Student: A histidine sits on a strand at the heart of this site, with two more histidines nearby. The target is an IS200/IS605 family transposase from Limnoraphis, and the binder is a nanobody.

The target sequence is: MVLKLSARAVSDIKAHLVLVSKYRKKVFTDEMLTTIEAVINKNLEKNGCELIEFNGEPDHVHLLFQYLPQLQLSKLVNSIKTATSRVLSKQFETQLKEIYWGKKVVWSSSYYVSSCGGVTVERLKEYIEEQERPN

The starting binder is: QVQLQESGGGLVQPGGSLRLSCAASGFTFILADMRWYRQAPGEEREFVAFIFVPIGSTNYADSVKGRFTISRDNGKNTLYLQMNSLKPEDTAVYFCVAKVLGLPRSWGQGTQVTVSS

In silico complex, binder last:
């Protein structure tokens, strides 16, 4: 167990976050996943968080991080999505536009987050969005 | 403490089917990466199938694709491997493997599958 030792607080509150690619496309290459992890790590640090572990697959990322109790997780997730989407759309524009029919999208609007110690569970929303595009 | 208990192994003829089960406890199943590995005598452990429990995303080794299906029952904290069209080369000890971020990988004890006439 690693205690967060900052001037703001000593914190042992952790969250699991799952982010899923738009339409669950297997879009993420190893190079993209390395970039995503670096961007997430930097974003977490700016928000007083600490990335503990990251795992990425072609259609999702799953991370564990420490955060401060006053942090609004939904705002953090939106910040992560925005930052990663911006970098990926710039750095891997051709690959992403080919998969997403020319659109600048990366992430599903839905996400899953679960907090350790004080269980805060935001359920994954039903993925009706995942089926709309191929409709 | 993470516990993984495989069952459902046995002897089956070529072309037959088996369904392996892995009862899991001691971790948050709905956050897990779950895998099946197999090991034949004298061989290294070989990846078979993967499921990310929260969203049901799956991946398979090429040697089993189209024949094996990984699945789970979140209500029973149980992982499954449906094995169809079994071949002699599928003979191995099959292991259930769990990974939840923040914990090391955990391996079950294995269940023997033997495909022979």

How do they meet?

Tutor: That histidine is the target's His62, numbering sequentially along each chain rather than by an antibody scheme. The binder's Phe52 in CDR2 and Leu101 in CDR3 both rest against it, while CDR1 reaches neighbouring strands. All structures and binding outcomes here are computed predictions, not experimental findings.

Student: The first step pairs I30A in CDR1 with P54L in CDR2. Ile30 only grazes the target's Tyr112, and Pro54 its Leu124. Does binding get worse or better?

Tutor: Far worse, the prediction says, so the starting design stays. The variant has no reliable pose. Such faint contacts don't explain the loss, and neither mutation can be singled out.

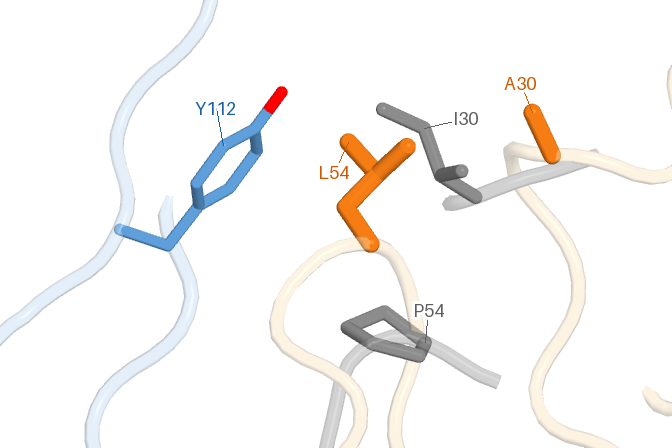
I30A and P54L are shown with target Tyr112, with old side chains in gray, new ones in orange and target residues in blue. The close-ups each come from a single predicted structure, whose polar contacts are dashed; the text follows the consensus of the predictions, so the two can differ.

Student: P54H comes with S57M, which replaces a CDR2 serine hydrogen-bonded to the target's Asp59. What's the binding outcome?

Tutor: A large predicted reduction, with no dependable placement. Methionine lacks serine's hydroxyl, so losing that bond may contribute, though the new histidine could matter too.

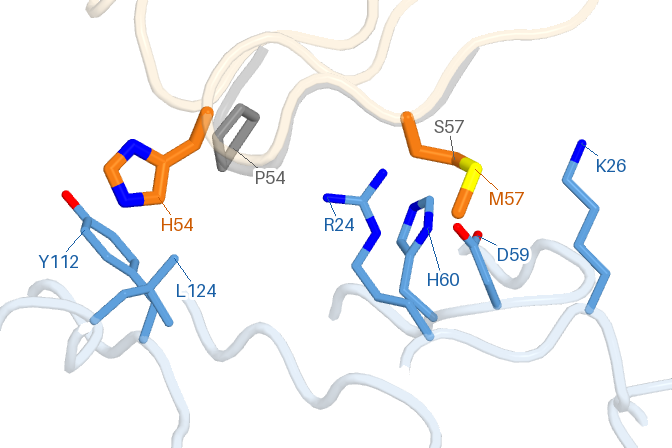
P54H and S57M are overlaid on the earlier pose, with target Asp59, Tyr112 and Leu124.

Student: Leu101 lies against the target's Glu53, His62, Leu63 and Leu64. Following L101A, how does the binder compare with the best design so far?

Tutor: It is predicted to bind far worse, and its position is uncertain. Alanine's lone methyl group probably cannot fill the space that leucine occupies across those strands.

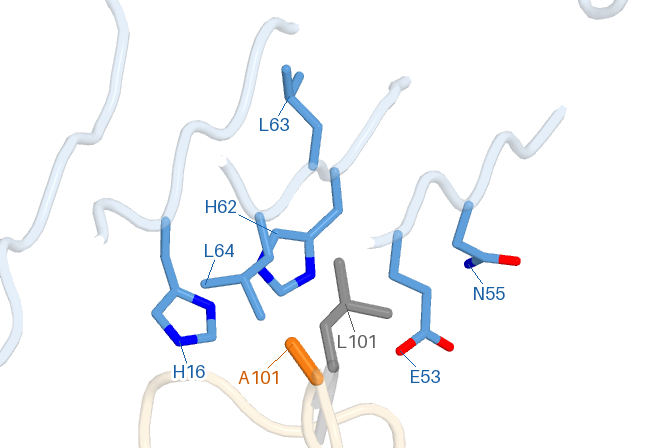
L101A is overlaid on the earlier pose, with target Glu53, His62, Leu63 and Leu64.

Student: L101Y enlarges that residue, alongside F50W in CDR2, where Phe50 touches the target's Glu57. Does this variant bind less or more avidly?

Tutor: Much less avidly, as modelled, and no clear pose emerges. Larger rings may crowd the interface, but this step doesn't separate their effects.

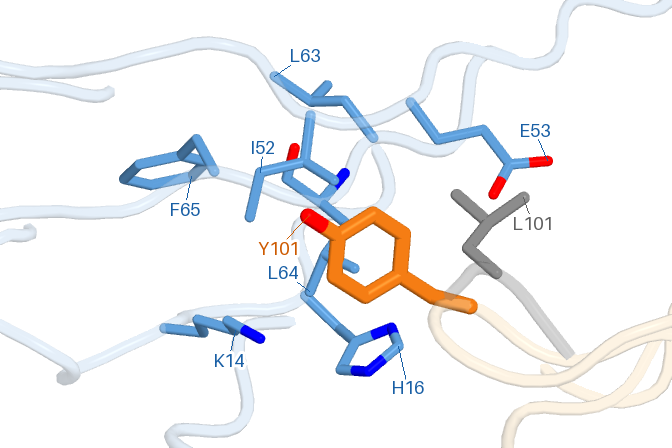
L101Y is overlaid on the earlier pose, with target His16, Glu53, Leu63 and Leu64.

Student: In CDR1, Leu31 sits against the target's His16 and Tyr112. Give me a call on L31D: keep, cut, or indifferent?

Tutor: Cut; predicted binding worsens sharply, leaving no trustworthy contacts to inspect. Leucine can cover those rings with a nonpolar surface, whereas a charged aspartate probably pays heavily for shedding water there.

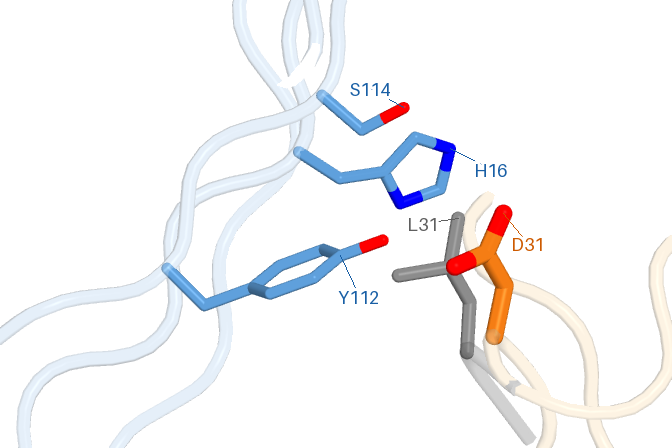
L31D is overlaid on the earlier pose, with target His16, Tyr112 and Ser114.

Student: Ile55 in CDR2 contacts the target's Val20 and His60 and has a backbone hydrogen bond with its Arg24. Is binding worse or better with I55V?

Tutor: Much worse, by prediction, with the pose unresolved. Valine is only one carbon smaller and offers the same backbone groups, which suggests that isoleucine's reach matters.

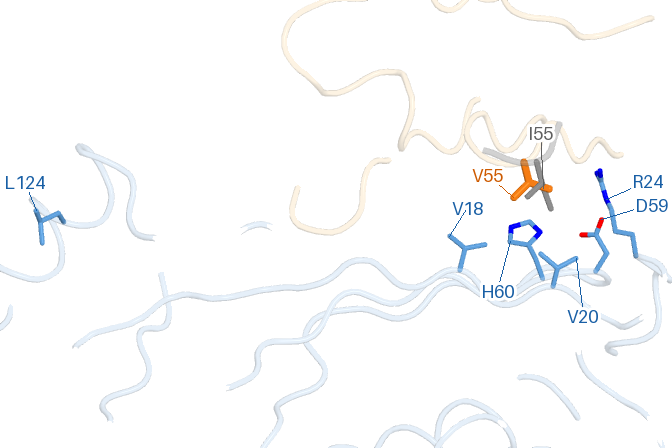
I55V is shown with target Val20, Arg24 and His60.

Student: Lys99 in CDR3 forms a salt bridge with the target's Glu53. What's the outcome of K99V?

Tutor: A steep reduction in computed binding, and no settled complex. Valine is short and uncharged, so the missing charge pair is the likely cause.

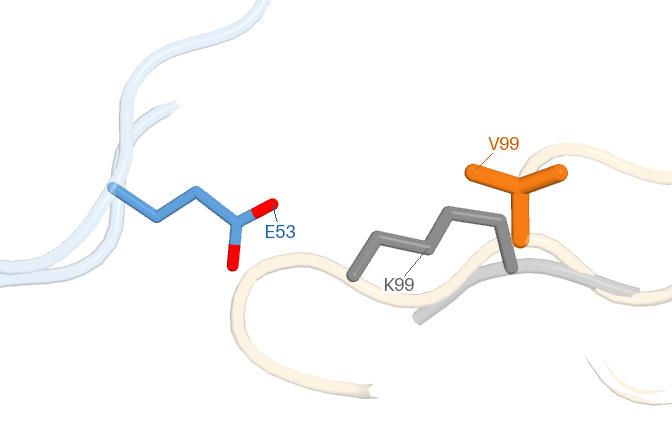
K99V is overlaid on the earlier pose, with target Glu53.

Student: Phe52 nestles against the target's Val18, His60 and His62. Following F52L, how does the binder compare?

Tutor: It is expected to bind far worse than the best design so far, and cannot be placed reliably. Leucine is still hydrophobic, so the histidines may call for the broad, flat face of a ring.

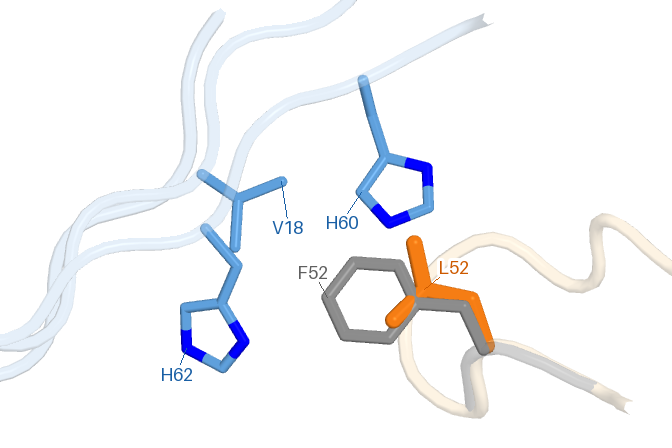
F52L is overlaid on the earlier pose, with target Val18, His60 and His62.

Student: F52Y retains a ring there, while S57P replaces the serine bonded to the target's Asp59. Less or more avid binding?

Tutor: Far less avid in the prediction, without a credible pose. Tyrosine's hydroxyl may fit poorly, or proline may cost the hydrogen bond and distort the loop. Either or both could be responsible.

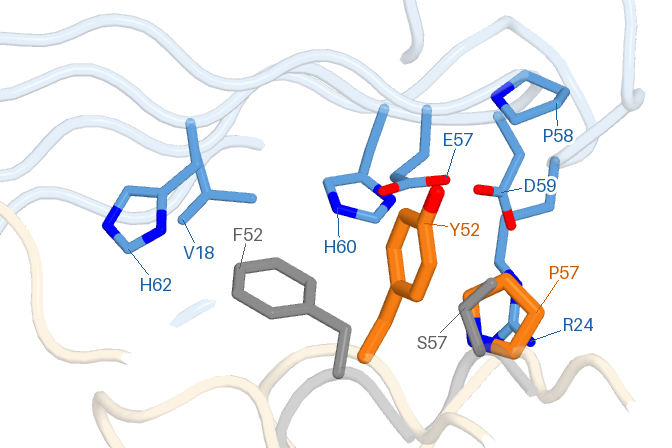
F52Y and S57P are overlaid on the earlier pose, with target Val18, Asp59, His60 and His62.

Student: S57Y changes that serine too, together with T58K, where the binder's Thr58 has a backbone hydrogen bond with the target's Lys26. Keep, cut, or indifferent?

Tutor: Cut; modelled binding falls a long way and the arrangement is uncertain. Tyrosine may be too bulky, and the new lysine might be repelled by the target's Arg24 and Lys26.

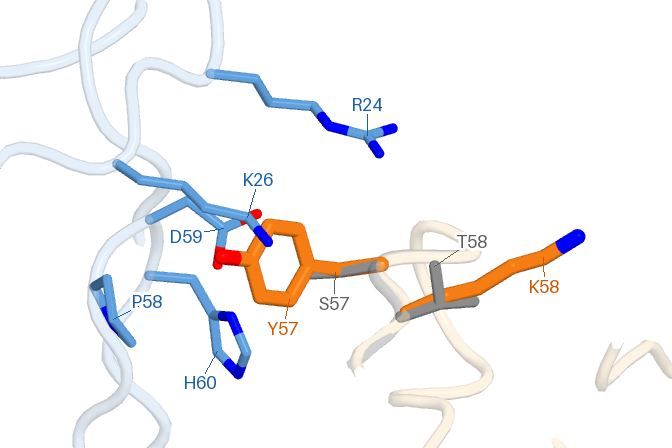
S57Y and T58K are overlaid on the earlier pose, with target Arg24, Lys26 and Asp59.

Student: And with S57Y alone at that Asp59 contact, does binding get worse or better?

Tutor: Far worse than the best design so far, according to the prediction, again with no firm pose. The tyrosine thus suffices for a loss without T58K. A small hydrogen-bond donor probably suits this target loop.

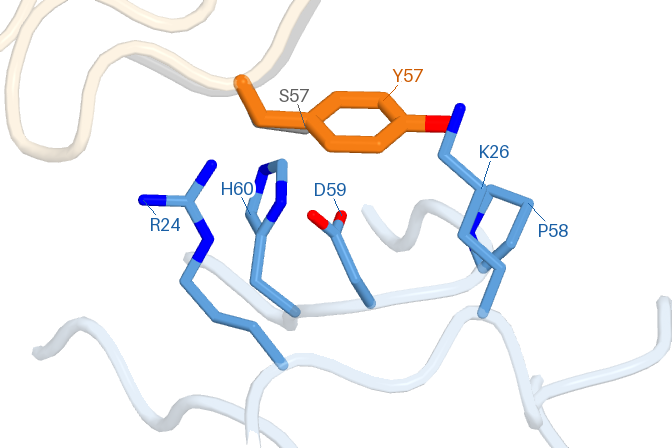
S57Y is overlaid on the earlier pose, with target Pro58, Asp59 and His60.

Student: L101I puts an isomer in place of the leucine touching the target's Glu53 and His62 through Leu64. What's the outcome?

Tutor: A large reduction in expected binding, with no dependable contacts. Isoleucine branches closer to the backbone. Taken with the alanine and, less directly, the tyrosine variant, this suggests that leucine's particular shape matters.

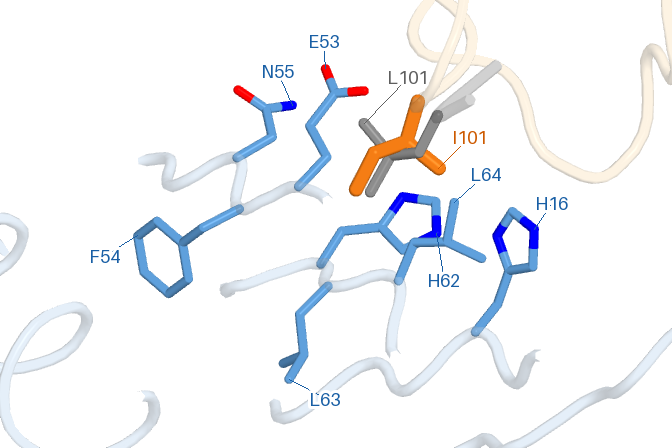
L101I is shown with target Glu53, His62, Leu63 and Leu64.

Student: Ile30 just brushes the target's Tyr112. Following I30V, how does the binder compare?

Tutor: It is predicted to bind far worse, with its placement in doubt. The contacts don't explain why, but the result raises the possibility that I30A contributes to the loss in the first step.

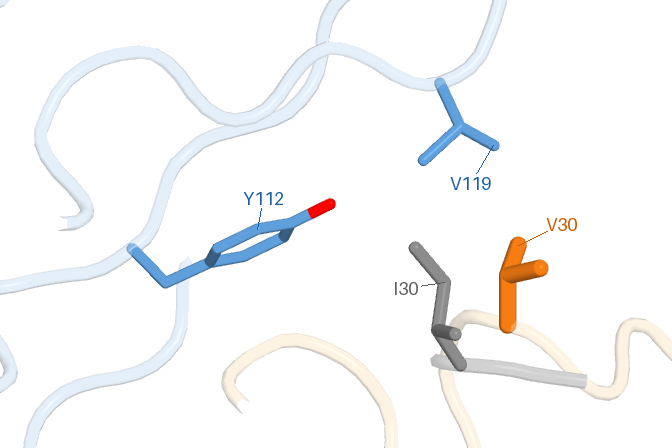
I30V is shown with target Tyr112 and Val119.

Student: F52N and I55D replace the residues covering the target's Val18, Val20, His60 and His62. Does the variant bind less or more avidly?

Tutor: Much less avidly, as computed, and no convincing complex appears. An amide and a carboxylate are probably poor partners for those valines, although their separate costs are unknown.

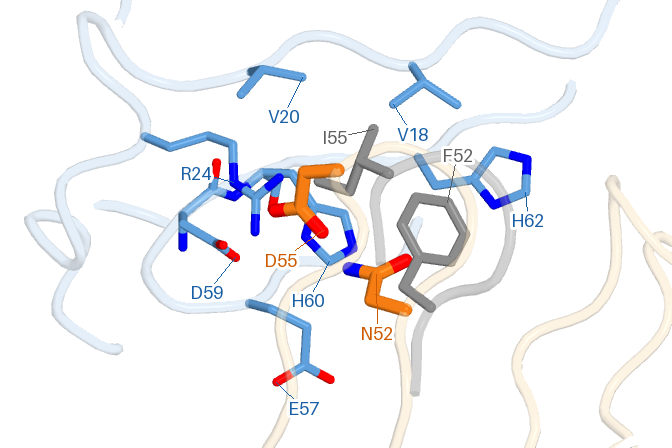
F52N and I55D are overlaid on the earlier pose, with target Val18, Val20, His60 and His62.

Student: Pro54 has only its glancing contact with the target's Leu124. Your call on P54E: keep, cut, or indifferent?

Tutor: Cut; predicted binding is far weaker and the pose unclear, so the starting sequence remains the best design so far. A negative charge may sit badly near the target's largely nonpolar Val18, Tyr112 and Leu124.

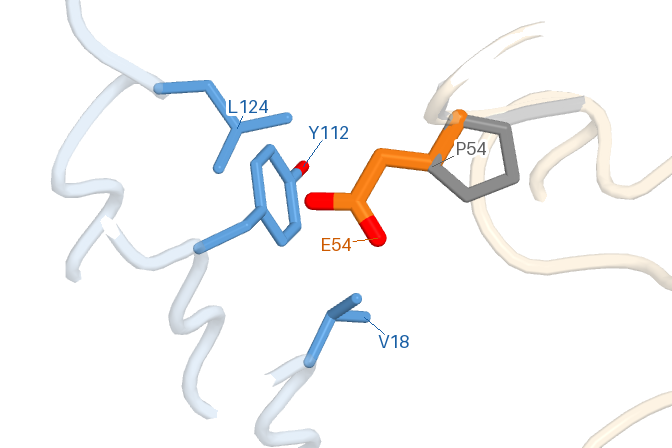
P54E is overlaid on the earlier pose, with target Val18, Tyr112 and Leu124.

Student: P54L replaces the same proline, now with D33M in CDR1, where Asp33 hydrogen-bonds to the target's Asn55. Does binding get worse or better?

Tutor: Far better, the prediction says, and both mutations carry forward. Met33 rests against the target's Asn55, while Leu54 reaches its Val18 and Tyr112. Leucine plausibly suits that patch better than histidine or glutamate does. Still, neither mutation appears alone, and P54L loses when paired with I30A, so the credit belongs to the pair.

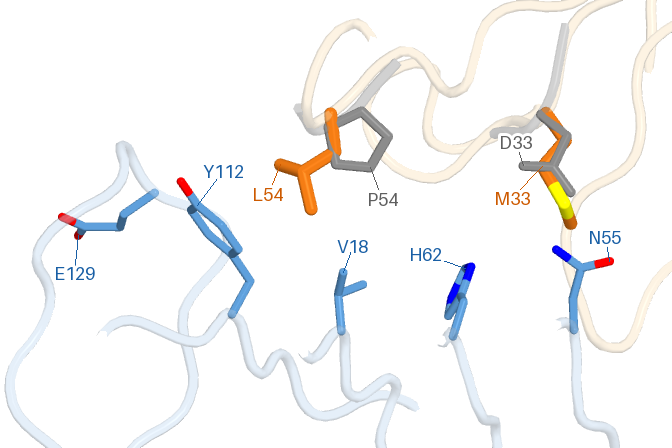
D33M and P54L are shown with target Val18, Asn55 and Tyr112.

Student: On that design, F50S removes the ring lying against the target's Glu57. What's the binding outcome?

Tutor: A predicted improvement, making this the best design so far. Ser50 has no lasting contact with the target, but Met33 shifts from the target's Asn55 to its Glu57, and Ile55 gains packing against its Arg24. Removing the ring may give neighbouring side chains room to settle.

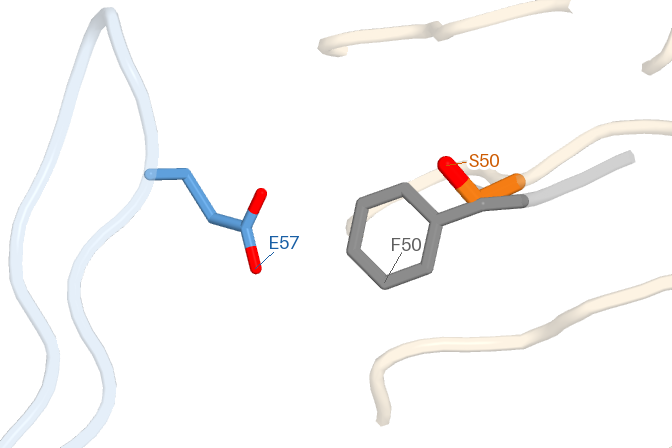
F50S is shown with target Glu57.

Student: Leu31 now touches the target's His16, His62 and Tyr112, and Ser57 still bonds to its Asp59. Following L31M with S57Q, how does the binder compare?

Tutor: It is predicted to bind far worse, so neither mutation stays. Met31 touches the same residues as leucine. Gln57 leans on the target's Glu57 and Asp59 without the hydrogen bond, and Ile55 loses contact with the target's Val20. Disturbance of CDR2 is a plausible cause, but L31M may share the blame.

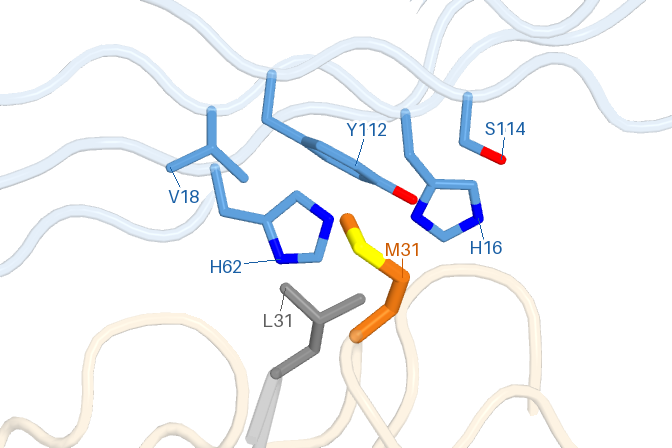
L31M is shown with target His16, His62 and Tyr112.

Student: Which design is best overall?

Tutor: The one carrying D33M, F50S and P54L. It is predicted to bind far better than the start, and its interface is modelled with confidence.

Its sequence is: QVQLQESGGGLVQPGGSLRLSCAASGFTFILAMMRWYRQAPGEEREFVASIFVLIGSTNYADSVKGRFTISRDNGKNTLYLQMNSLKPEDTAVYFCVAKVLGLPRSWGQGTQVTVSS

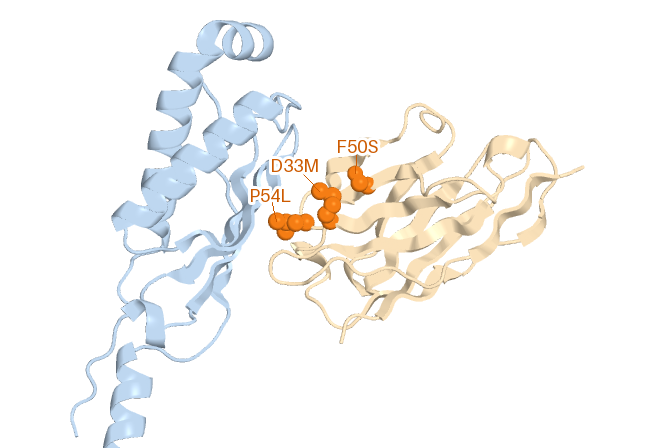
The whole final complex shows the target in pale blue and the binder in pale orange, with side chains that differ from the start as orange spheres.

Student: So what does this target want from a binder?

Tutor: The predictions favor closely fitted nonpolar side chains across its strands. The binder's Phe52 supplies a ring for the target's Val18, His60 and His62, and Leu101 fits against its Glu53 and His62 through Leu64. Ile55 reaches the target's Val20, Arg24 and His60, while the binder's Ile30, Leu31 and Leu54 gather around the target's Tyr112. Leu54 is favored together with a flexible Met33, and in that setting a small serine is preferred to phenylalanine at binder position 50.

The predictions also favor retaining the polar anchors: Lys99's positive charge for the target's Glu53, and Ser57's small hydroxyl for its Asp59. Backbone hydrogen bonds link the binder's Thr58 and Gly102 to the target's Lys26 and Glu53, respectively.

They argue against negative charge at binder positions 31 and 54, bulk at 57, and giving up the salt bridge. Even mild-looking mutations such as I30V, F52L, I55V and L101I are strongly disfavored in the starting design, so a side chain here appears to need a matching shape as well as nonpolar character.